# Mutations in a minibinder against a Strongyloidea peptidase M1 protein

## Starting design

The starting design was a 70-residue minibinder that laid its second and third helices against a Strongyloidea protein annotated as containing a peptidase M1 leukotriene A4 hydrolase/aminopeptidase C-terminal domain. All structures and binding effects were computed, not measured, and may be mistaken.

Target sequence, possibly a single domain: MSPAQKVATVDKIRLSGKFTAAKMPALTSCFKLDEARNCELKFSWLMLGLDTQWQPIIPKALAFVLTVGRMKFCKPIYRSLFNWPLARASAIQQFEASRKTMHPITASIIAKLLN

Starting binder sequence: SPPYMREVVANATKAQLPSVFFEVLNVASAELEETRRRNGGPGGENSEEYKKLAREYDEILEKLWDKAAQ

Structure prediction before any mutation:
């Protein structure tokens, strides 16, 4: 199964509105998502964990946005983390610490999410 | 079709599960859209035919999740 087919599948699961955090371990194991190296696939998995508020996803999402600085990935991930009470303080601390090494346009857009 | 997809899920190995998820989700989406259209398009998802088909695919997907969790 190609990475693109896996992305399409995970996105369809995410958009169905019927997925729950309880299914995250089975999904992660079944699709081998902890080991995934494809950024699109990793992003799809992270968004699914964030949308369902699966707490183990928090450190993985934080690590991902430090590694992959693209606005299309960083904006939705930081938005989810800032809106999640358990993750908000850690996400703000990380964003402020990394802000000056980010692409200026991306940093500006993410900063606006805080207010 | 639900009978066919039930057979596919029942026979699936753990290694096949990602591909089976892909197939079931695509087939379910296509059949539900066709059923919605047959029942008048907008609002056709409220028909008993659509609701029954949606329930059948929800049950099939739950069996897939059970296998994935094993």
């Amino acid at each position: 199964m190609s990475p693109a087919q896996k992305v399409a599948t995970v996105d369809k699961i995410r958009l169905s509105g019927k997925f729950t955090a309880a299914k995250m371990p089975a999904l992660t194991s079944c699709f081998k998502l902890d080991e995934a190296r494809n950024c699109e696939l990793k992003f799809s998995w992270l968004m699914l964990g964030l949308d369902t508020q699966w707490q183990p996803i928090i450190p993985k999402a934080l690590a991902f946005v430090l590694t992959v600085g693209r606005m299309k990935f960083c904006k939705p991930i930081y938005r989810s983390l800032f809106n999640w009470p358990l993750a908000r303080a850690s996400a703000i601390q990380q964003f402020e610490a990394s802000r000056k090494t980010m692409h200026p346009i991306t940093a500006s857009i993410i900063a606006k999410l805080l207010n | 079709s639900p009978p066919y997809m039930r057979e596919v899920v029942a026979n699936a190995t753990k290694a096949q599960l990602p591909s089976v998820f892909f197939e079931v989700l695509n087939v379910a989406s296509a059949e539900l859209e066709e059923t919605r259209r047959r029942n008048g398009g907008p609002g056709g998802e409220n028909s008993e035919e659509y609701k029954k088909l949606a329930r059948e695919y929800d049950e099939i997907l739950e069996k897939l999740w059970d296998k994935a969790a094993q």

The site was mostly helical, with target M1, K18 and F19 in loops. On binder helix 2, L17 lay against target C30, P18 against target C30 and F31, F21 against target F31, F22 against target M1 and Q5, and L25 against target K12 and I13. On helix 3, D58 and E62 formed salt bridges with target K18 and K23 respectively, while W65 and A68 added nonpolar contacts. Each design was made from the current lead, the best design up to that point.

## W65F and A68L

On helix 3, W65 had rested on target I13, F19, K23 and L27, and A68 on target C30. The net predicted effect of W65F and A68L was improved binding, and this design became the current lead.

F65 exchanged target L27 for K18, while L68 spread across target F19, A26, L27 and C30. Binder F21 gained target I13 and binder L61 gained target K18, although the L17 packing and E62 salt bridge were lost. The smaller ring may have let leucine fill the neighboring hydrophobic surface, but neither mutation was tested alone.

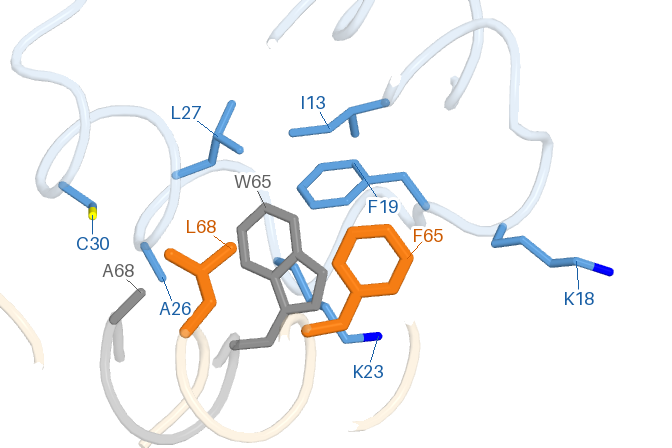
W65F and A68L among target I13, K18, F19, K23, A26, L27 and C30, with old side chains gray, new ones orange and target residues blue. Only one of the repeated predictions is pictured each time, with dashes for its possible hydrogen bonds; some don't hold up in repeat predictions, and the text doesn't count them.

## S19W and F65W

S19 on helix 2 had grazed target M1, and F65 had contacted target I13, K18, F19 and K23. Against the current lead, S19W and F65W were predicted to give a much poorer binder.

W19 reached target M1 and Q5, and W65 traded target K18 for L27. Binder L61 lost target K18, and binder L68 lost target F19. The larger ring at 65 may have crowded its neighbors, though W19 could also have contributed.

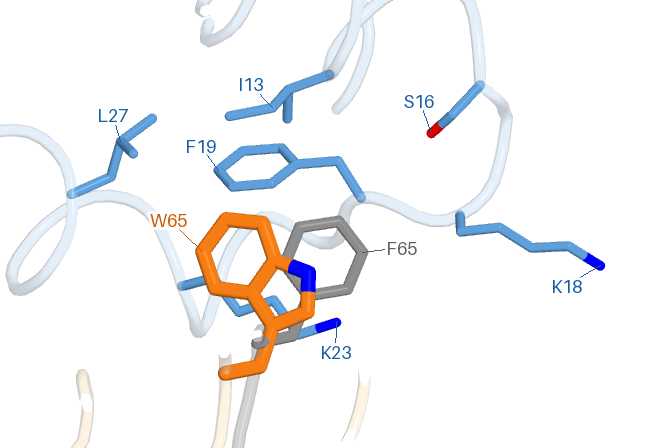
F65W beside target I13, S16, K18, F19, K23 and L27.

## V24F, L25F, S47T and F65W

V24 on helix 2 and S47 in a loop had no stable target contacts. L25 had met target K12 and I13, and F65 the patch around target F19. Once these mutations were introduced, predicted binding became weaker.

F24 and T47 stayed off the target, and F25 kept leucine's partners. W65 again lacked target K18, binder L68 lost target F19, and binder S29 lost a hydrogen bond to target K12. Larger rings apparently disturbed nearby contacts without adding partners.

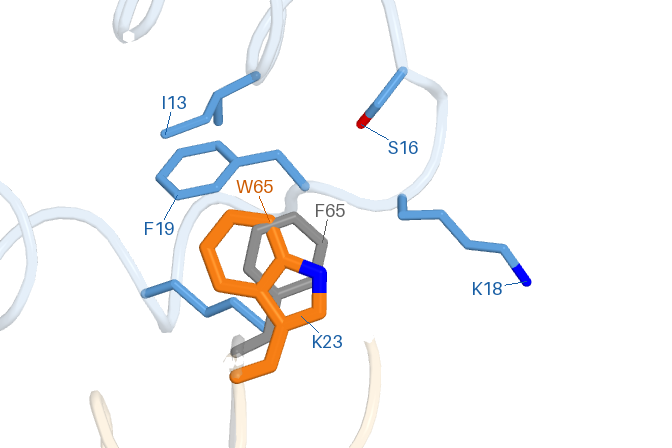
F65W near target I13, S16, K18, F19 and K23.

## K14R, L25E, S29D and L61A

On helix 2, K14 had brushed target C30, L25 had covered target K12 and I13, and S29 had hydrogen-bonded to target K12. L61 on helix 3 had leaned on target K18. This variant seemed, in the prediction, to bind far less strongly than the current lead.

No reliable pose emerged, so new contacts could not be assigned. A charge beside target I13 and a shortened side chain at 61 could both have removed nonpolar packing.

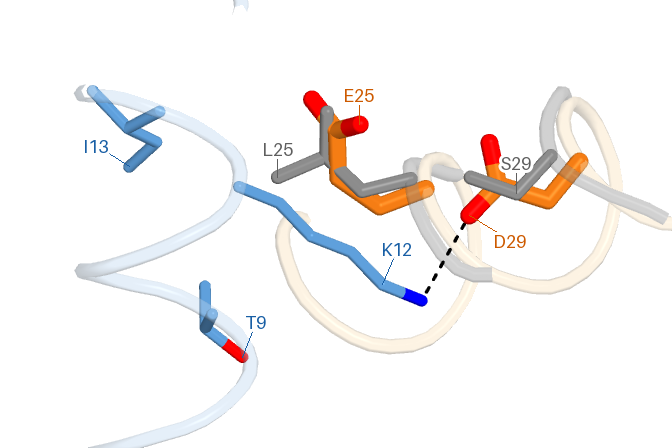
L25E and S29D with target T9, K12 and I13.

## L17F, P18Q, F21M and L61F

L17 had only skimmed target C30, whereas P18 had sat against target C30 and F31, F21 against target I13 and F31, and L61 against target K18. In this variant, the binder's modelled hold on the target was much weaker.

Its placement was uncertain. Replacing two rigid rings with flexible chains may have loosened the fit around target F31.

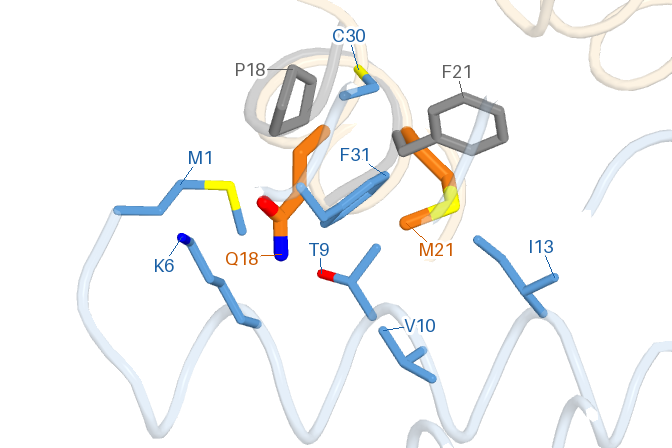
F21M and P18Q, laid onto the earlier design's pose, near target M1, T9, I13, C30 and F31.

## L17I, F22A, E62P and F65A

L17 and E62 had marginal contacts with target C30 and K18 respectively. F22 had covered target M1 and Q5, and F65 the patch around target F19. The prediction for these mutations was a far worse binder.

The complex could not be modelled with confidence. The alanines removed an aromatic ring from each binding helix, and proline, which lacks a backbone amide hydrogen, probably disrupted helix 3.

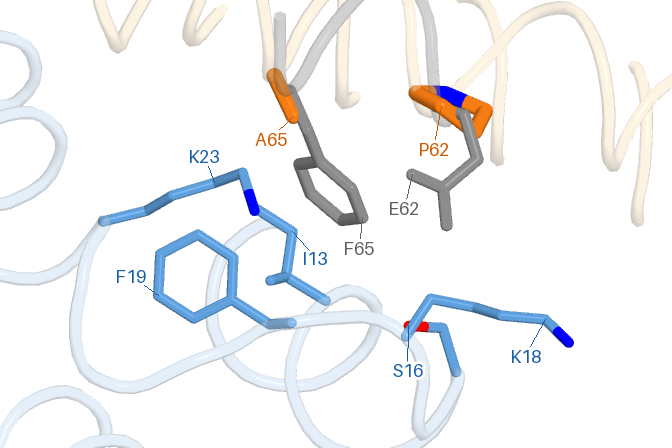
F65A and E62P, superimposed on the earlier design's pose, with target I13, S16, K18, F19 and K23.

## F22Y and N26S

On helix 2, F22 had lain against target M1 and Q5, and N26 had lightly touched target K12. Overall, F22Y and N26S left predicted binding about the same, and the current lead was kept.

Y22 retained both partners, while S26 made no lasting contact. This suggested that position 22 had room for a hydroxyl and that N26 contributed little.

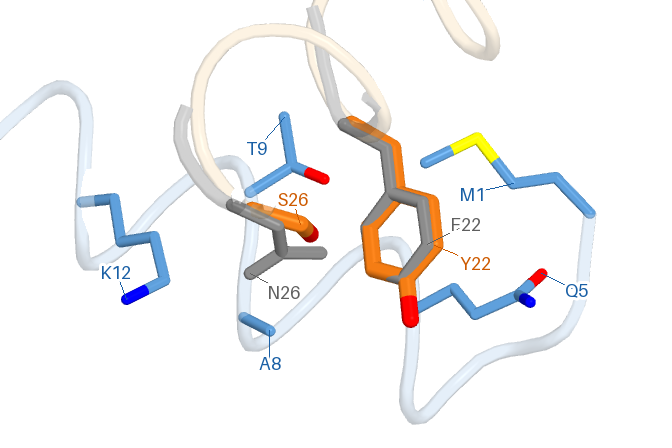
F22Y and N26S alongside target M1, Q5, A8, T9 and K12.

## D58R and L68E

On helix 3, D58 had packed and formed a salt bridge with target K18, and L68 had covered target F19, A26, L27 and C30. Relative to the current lead, D58R and L68E were predicted to leave a much poorer binder.

No dependable pose was found. Arginine would face a like charge, and glutamate would be costly to bury on a hydrophobic surface, so either could have been responsible.

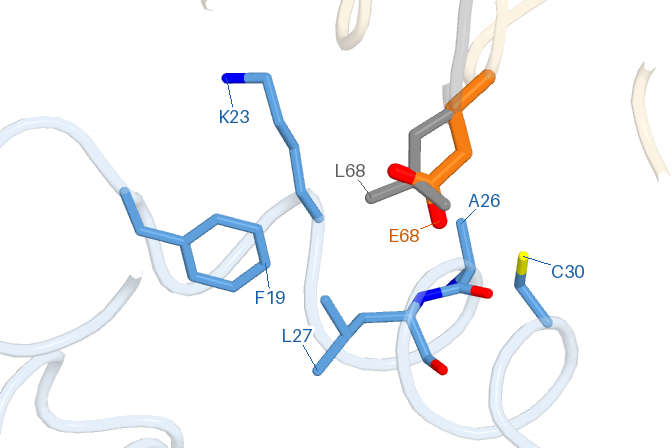
L68E, placed on the earlier design's pose, among target F19, K23, A26, L27 and C30.

## F22L and F65K

F22 had contacted target M1 and Q5, and F65 had contacted target I13, K18, F19 and K23. With F22L and F65K introduced, the binder became far weaker in the prediction.

The binding mode was unresolved. Both rings were gone, and lysine at 65 would probably have brought positive charge close to two target lysines.

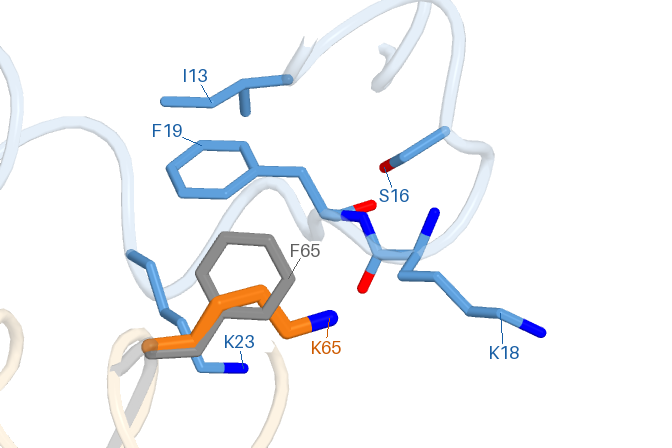
F65K, overlaid on the earlier design's pose, with target I13, S16, K18, F19 and K23.

## F22Y, E62G, F65M and L68F

F22 had met target M1 and Q5, E62 had grazed target K18, and F65 and L68 had shared the surface around target F19. This variant appeared to bind much less strongly than the current lead, as modelled.

Its pose was unreliable. Because F22Y had been tolerated earlier, the likelier causes lay on helix 3, where glycine could destabilize the helix and the other mutations reshaped the hydrophobic pair.

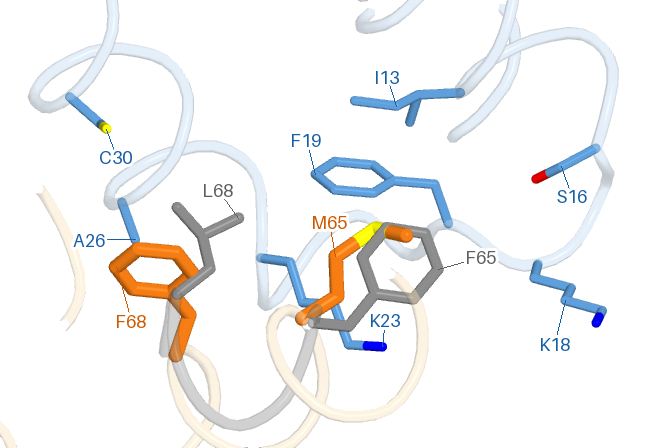
F65M and L68F with target I13, K18, F19, K23, A26 and C30.

## N26F and L61K

N26 had made slight contact with target K12, and L61 had rested on target K18. In the N26F and L61K variant, the predicted hold on the target was weaker.

F26 packed against target A8 and K12, and binder L17 regained target C30. However, K61 made no stable contact, binder F65 lost target K18, and binder L68 lost target F19. Repulsion between binder K61 and target K18 may have outweighed the added packing.

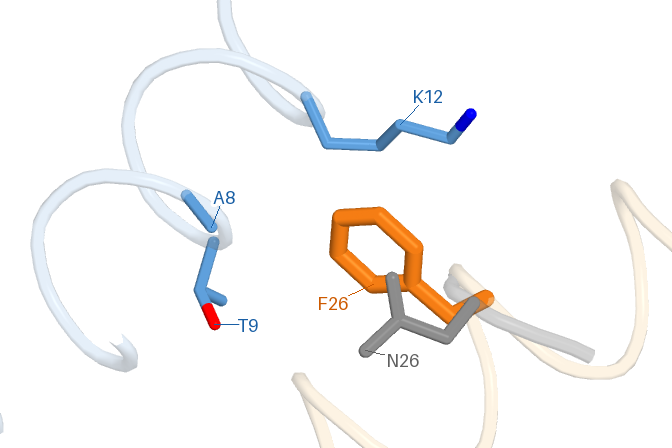
N26F next to target A8, T9 and K12.

## L17I and S19T

On helix 2, L17 and S19 had been at the fringes of target C30 and M1 respectively. The computed result of L17I and S19T was a far worse binder.

I17 packed against target C30, and T19 still only grazed target M1. Binder L61 lost target K18, and binder L68 lost target F19. These changes did not readily explain so large a drop, although β-branched residues such as isoleucine and threonine can fit helices less well.

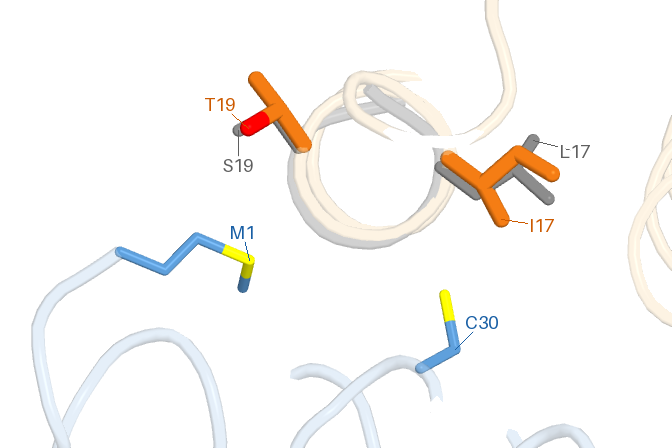
L17I and S19T near target M1 and C30.

## D58K and L68E

D58 had paired with target K18, and L68 had occupied the surface formed by target F19, A26, L27 and C30. The net effect of D58K and L68E was much poorer predicted binding.

The binder could not be placed reliably. As with D58R, charge reversal probably turned attraction into repulsion, but the shared L68E mutation prevented separating the two positions.

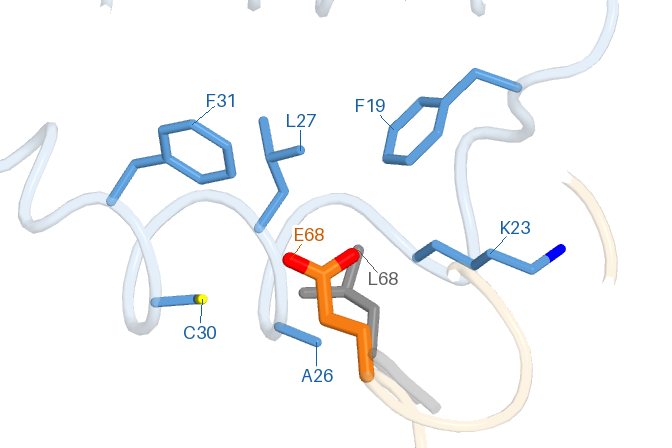
L68E, laid onto the earlier design's pose, with target F19, K23, A26, L27, C30 and F31.

## E62Y and L68H

E62 had only brushed target K18, while L68 had contacted target F19, A26, L27 and C30. Compared with the current lead, E62Y and L68H were expected to make a far poorer binder.

No trustworthy pose resulted. Polar histidine may have suited the hydrophobic patch less than leucine, and tyrosine removed a negative charge near the target's lysines.

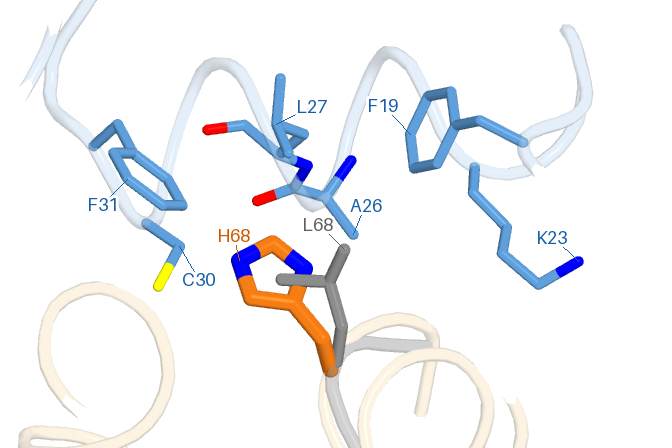
L68H, superimposed on the earlier design's pose, among target F19, K23, A26, L27, C30 and F31.

## L17V, F21M, S29H and L68F

L17 had skimmed target C30, F21 had spanned target I13 and F31, S29 had hydrogen-bonded to target K12, and L68 had covered the patch around target L27. Once these mutations were made, modelled binding became much weaker.

The pose was uncertain. F21M and L68F had each appeared in another poorly scoring design, hinting that shape mattered as well as hydrophobicity, though neither was isolated.

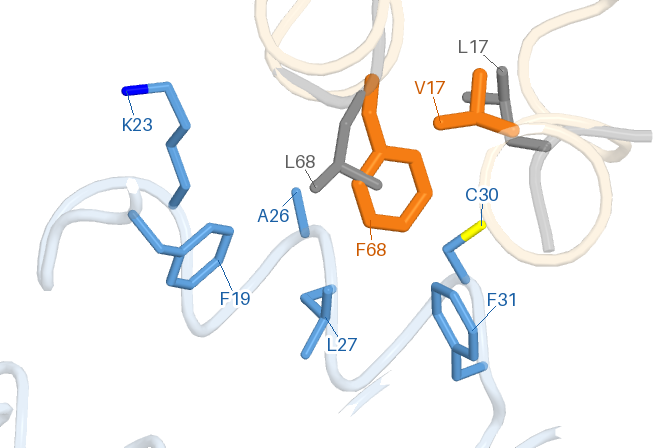
L68F and L17V, placed on the earlier design's pose, near target F19, K23, A26, L27, C30 and F31.

## P18D, F21L, L25K and D58N

P18, F21 and L25 had lined a strip formed by target C30, F31, I13 and K12, and D58 had paired with target K18. The variant seemed from the prediction to bind far less strongly than the current lead.

No convincing complex was obtained. Charges entered a largely nonpolar face while asparagine removed the charge needed for the salt bridge, and both probably contributed.

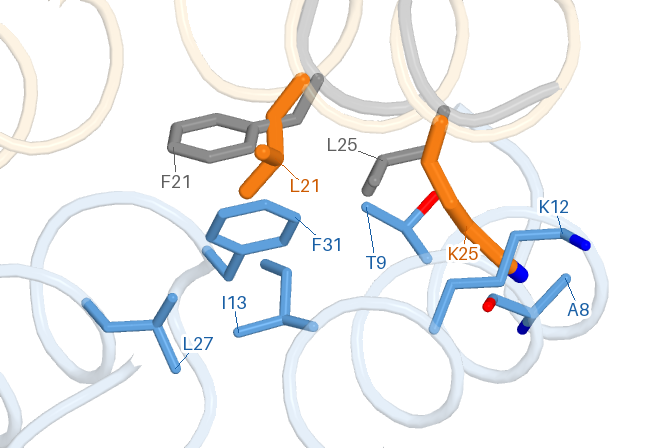
L25K and F21L, overlaid on the earlier design's pose, with target A8, T9, K12, I13, L27 and F31.

## P2V, S19R, E23K and S29D

Binder P2 on helix 1 and E23 on helix 2 had no stable target contacts. S19 had grazed target M1, and S29 had hydrogen-bonded to target K12. In this variant, the binder's predicted hold was stronger, and it became the current lead with all four mutations.

D29 formed a salt bridge with target K12, and R19 packed against target M1, while binder V2 and K23 stayed off the target. The charge pair and arginine's longer reach were plausible contributors, but neither was isolated. The earlier design containing S29D may therefore have suffered from its other mutations.

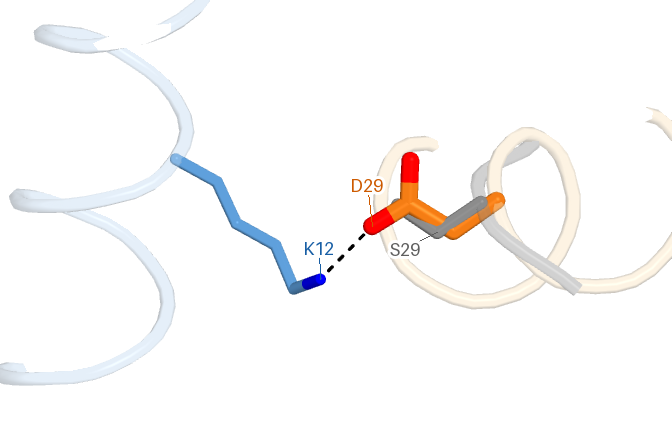
S29D beside target K12.

## L17A, P18K, L61Y and E62Q

L17 had lightly touched target C30, P18 had sat against target C30 and F31, and L61 had leaned on target K18. E62 had no steady partner. The prediction for these mutations was a much worse binder.

Its position on the target was unresolved. A long, charged residue at 18 may have fitted poorly where compact proline had been, and tyrosine may have been too bulky at 61.

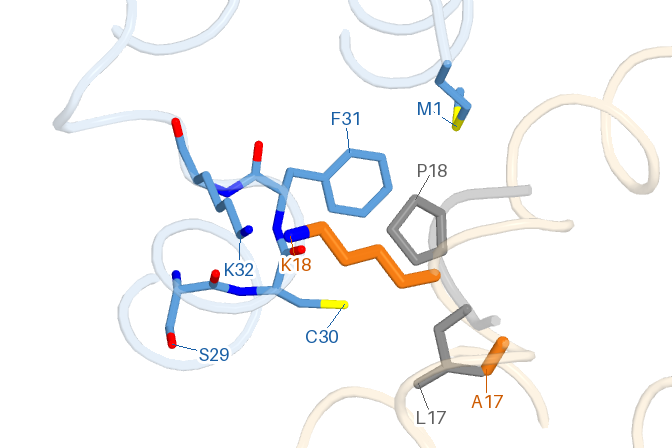
P18K and L17A, laid onto the earlier design's pose, near target M1, S29, C30, F31 and K32.

## F21K and F22Q

F21 had packed against target I13 and F31, and F22 against target M1 and Q5. Taken together, F21K and F22Q gave far poorer predicted binding.

No reliable pose remained. Replacing adjacent aromatic rings with polar chains probably removed much of the hydrophobic contact made by helix 2.

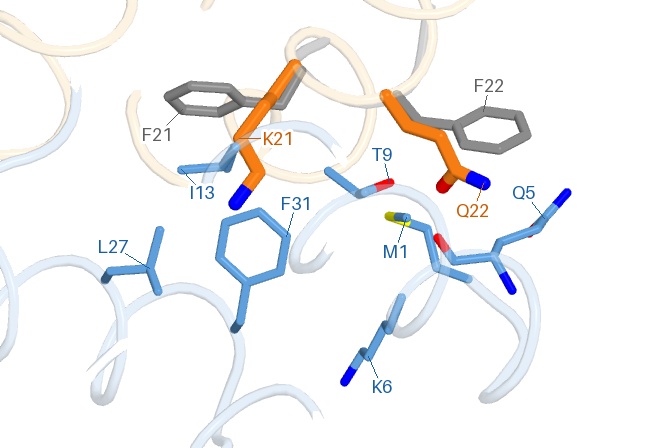
F21K and F22Q, superimposed on the earlier design's pose, with target M1, Q5, T9, I13, L27 and F31.

## Final design

The best design carried W65F and A68L together with P2V, S19R, E23K and S29D. It was predicted to bind far better than the starting design, and its interface was modelled with confidence.

Final binder sequence: SVPYMREVVANATKAQLPRVFFKVLNVADAELEETRRRNGGPGGENSEEYKKLAREYDEILEKLFDKLAQ

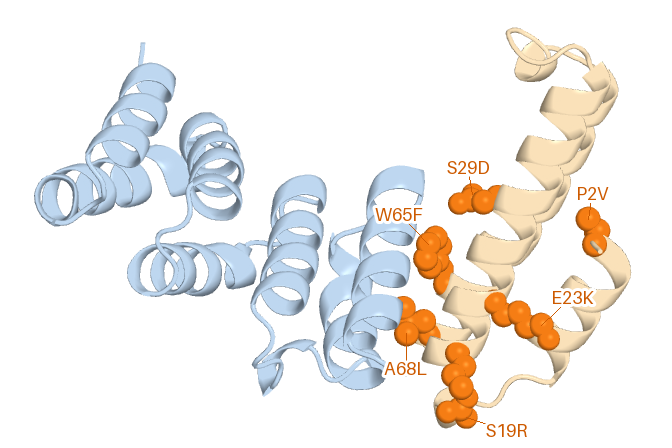
The final complex, with the target pale blue, the binder pale orange and side chains that differ from the start shown as orange spheres.

## What the predictions favored

The predictions favored a hydrophobic face across two helices. On helix 2, this meant compact P18 against target C30 and F31, F21 against target I13 and F31, phenylalanine or tyrosine at 22 against target M1 and Q5, and L25 against target K12. On helix 3, it meant L61 against target K18, F65 against target I13, K18, F19 and K23, and L68 against target A26, L27 and C30. Around that face, the best design paired acidic D29 and D58 with target K12 and K18 respectively, and extended R19 to target M1.

The predictions disfavored designs with charged or polar residues in the hydrophobic face, positive charge at 58, 61 or 65, tryptophan at 65, or proline or glycine within helix 3. Because mutations were always made in groups, these preferences remained inferences about individual positions.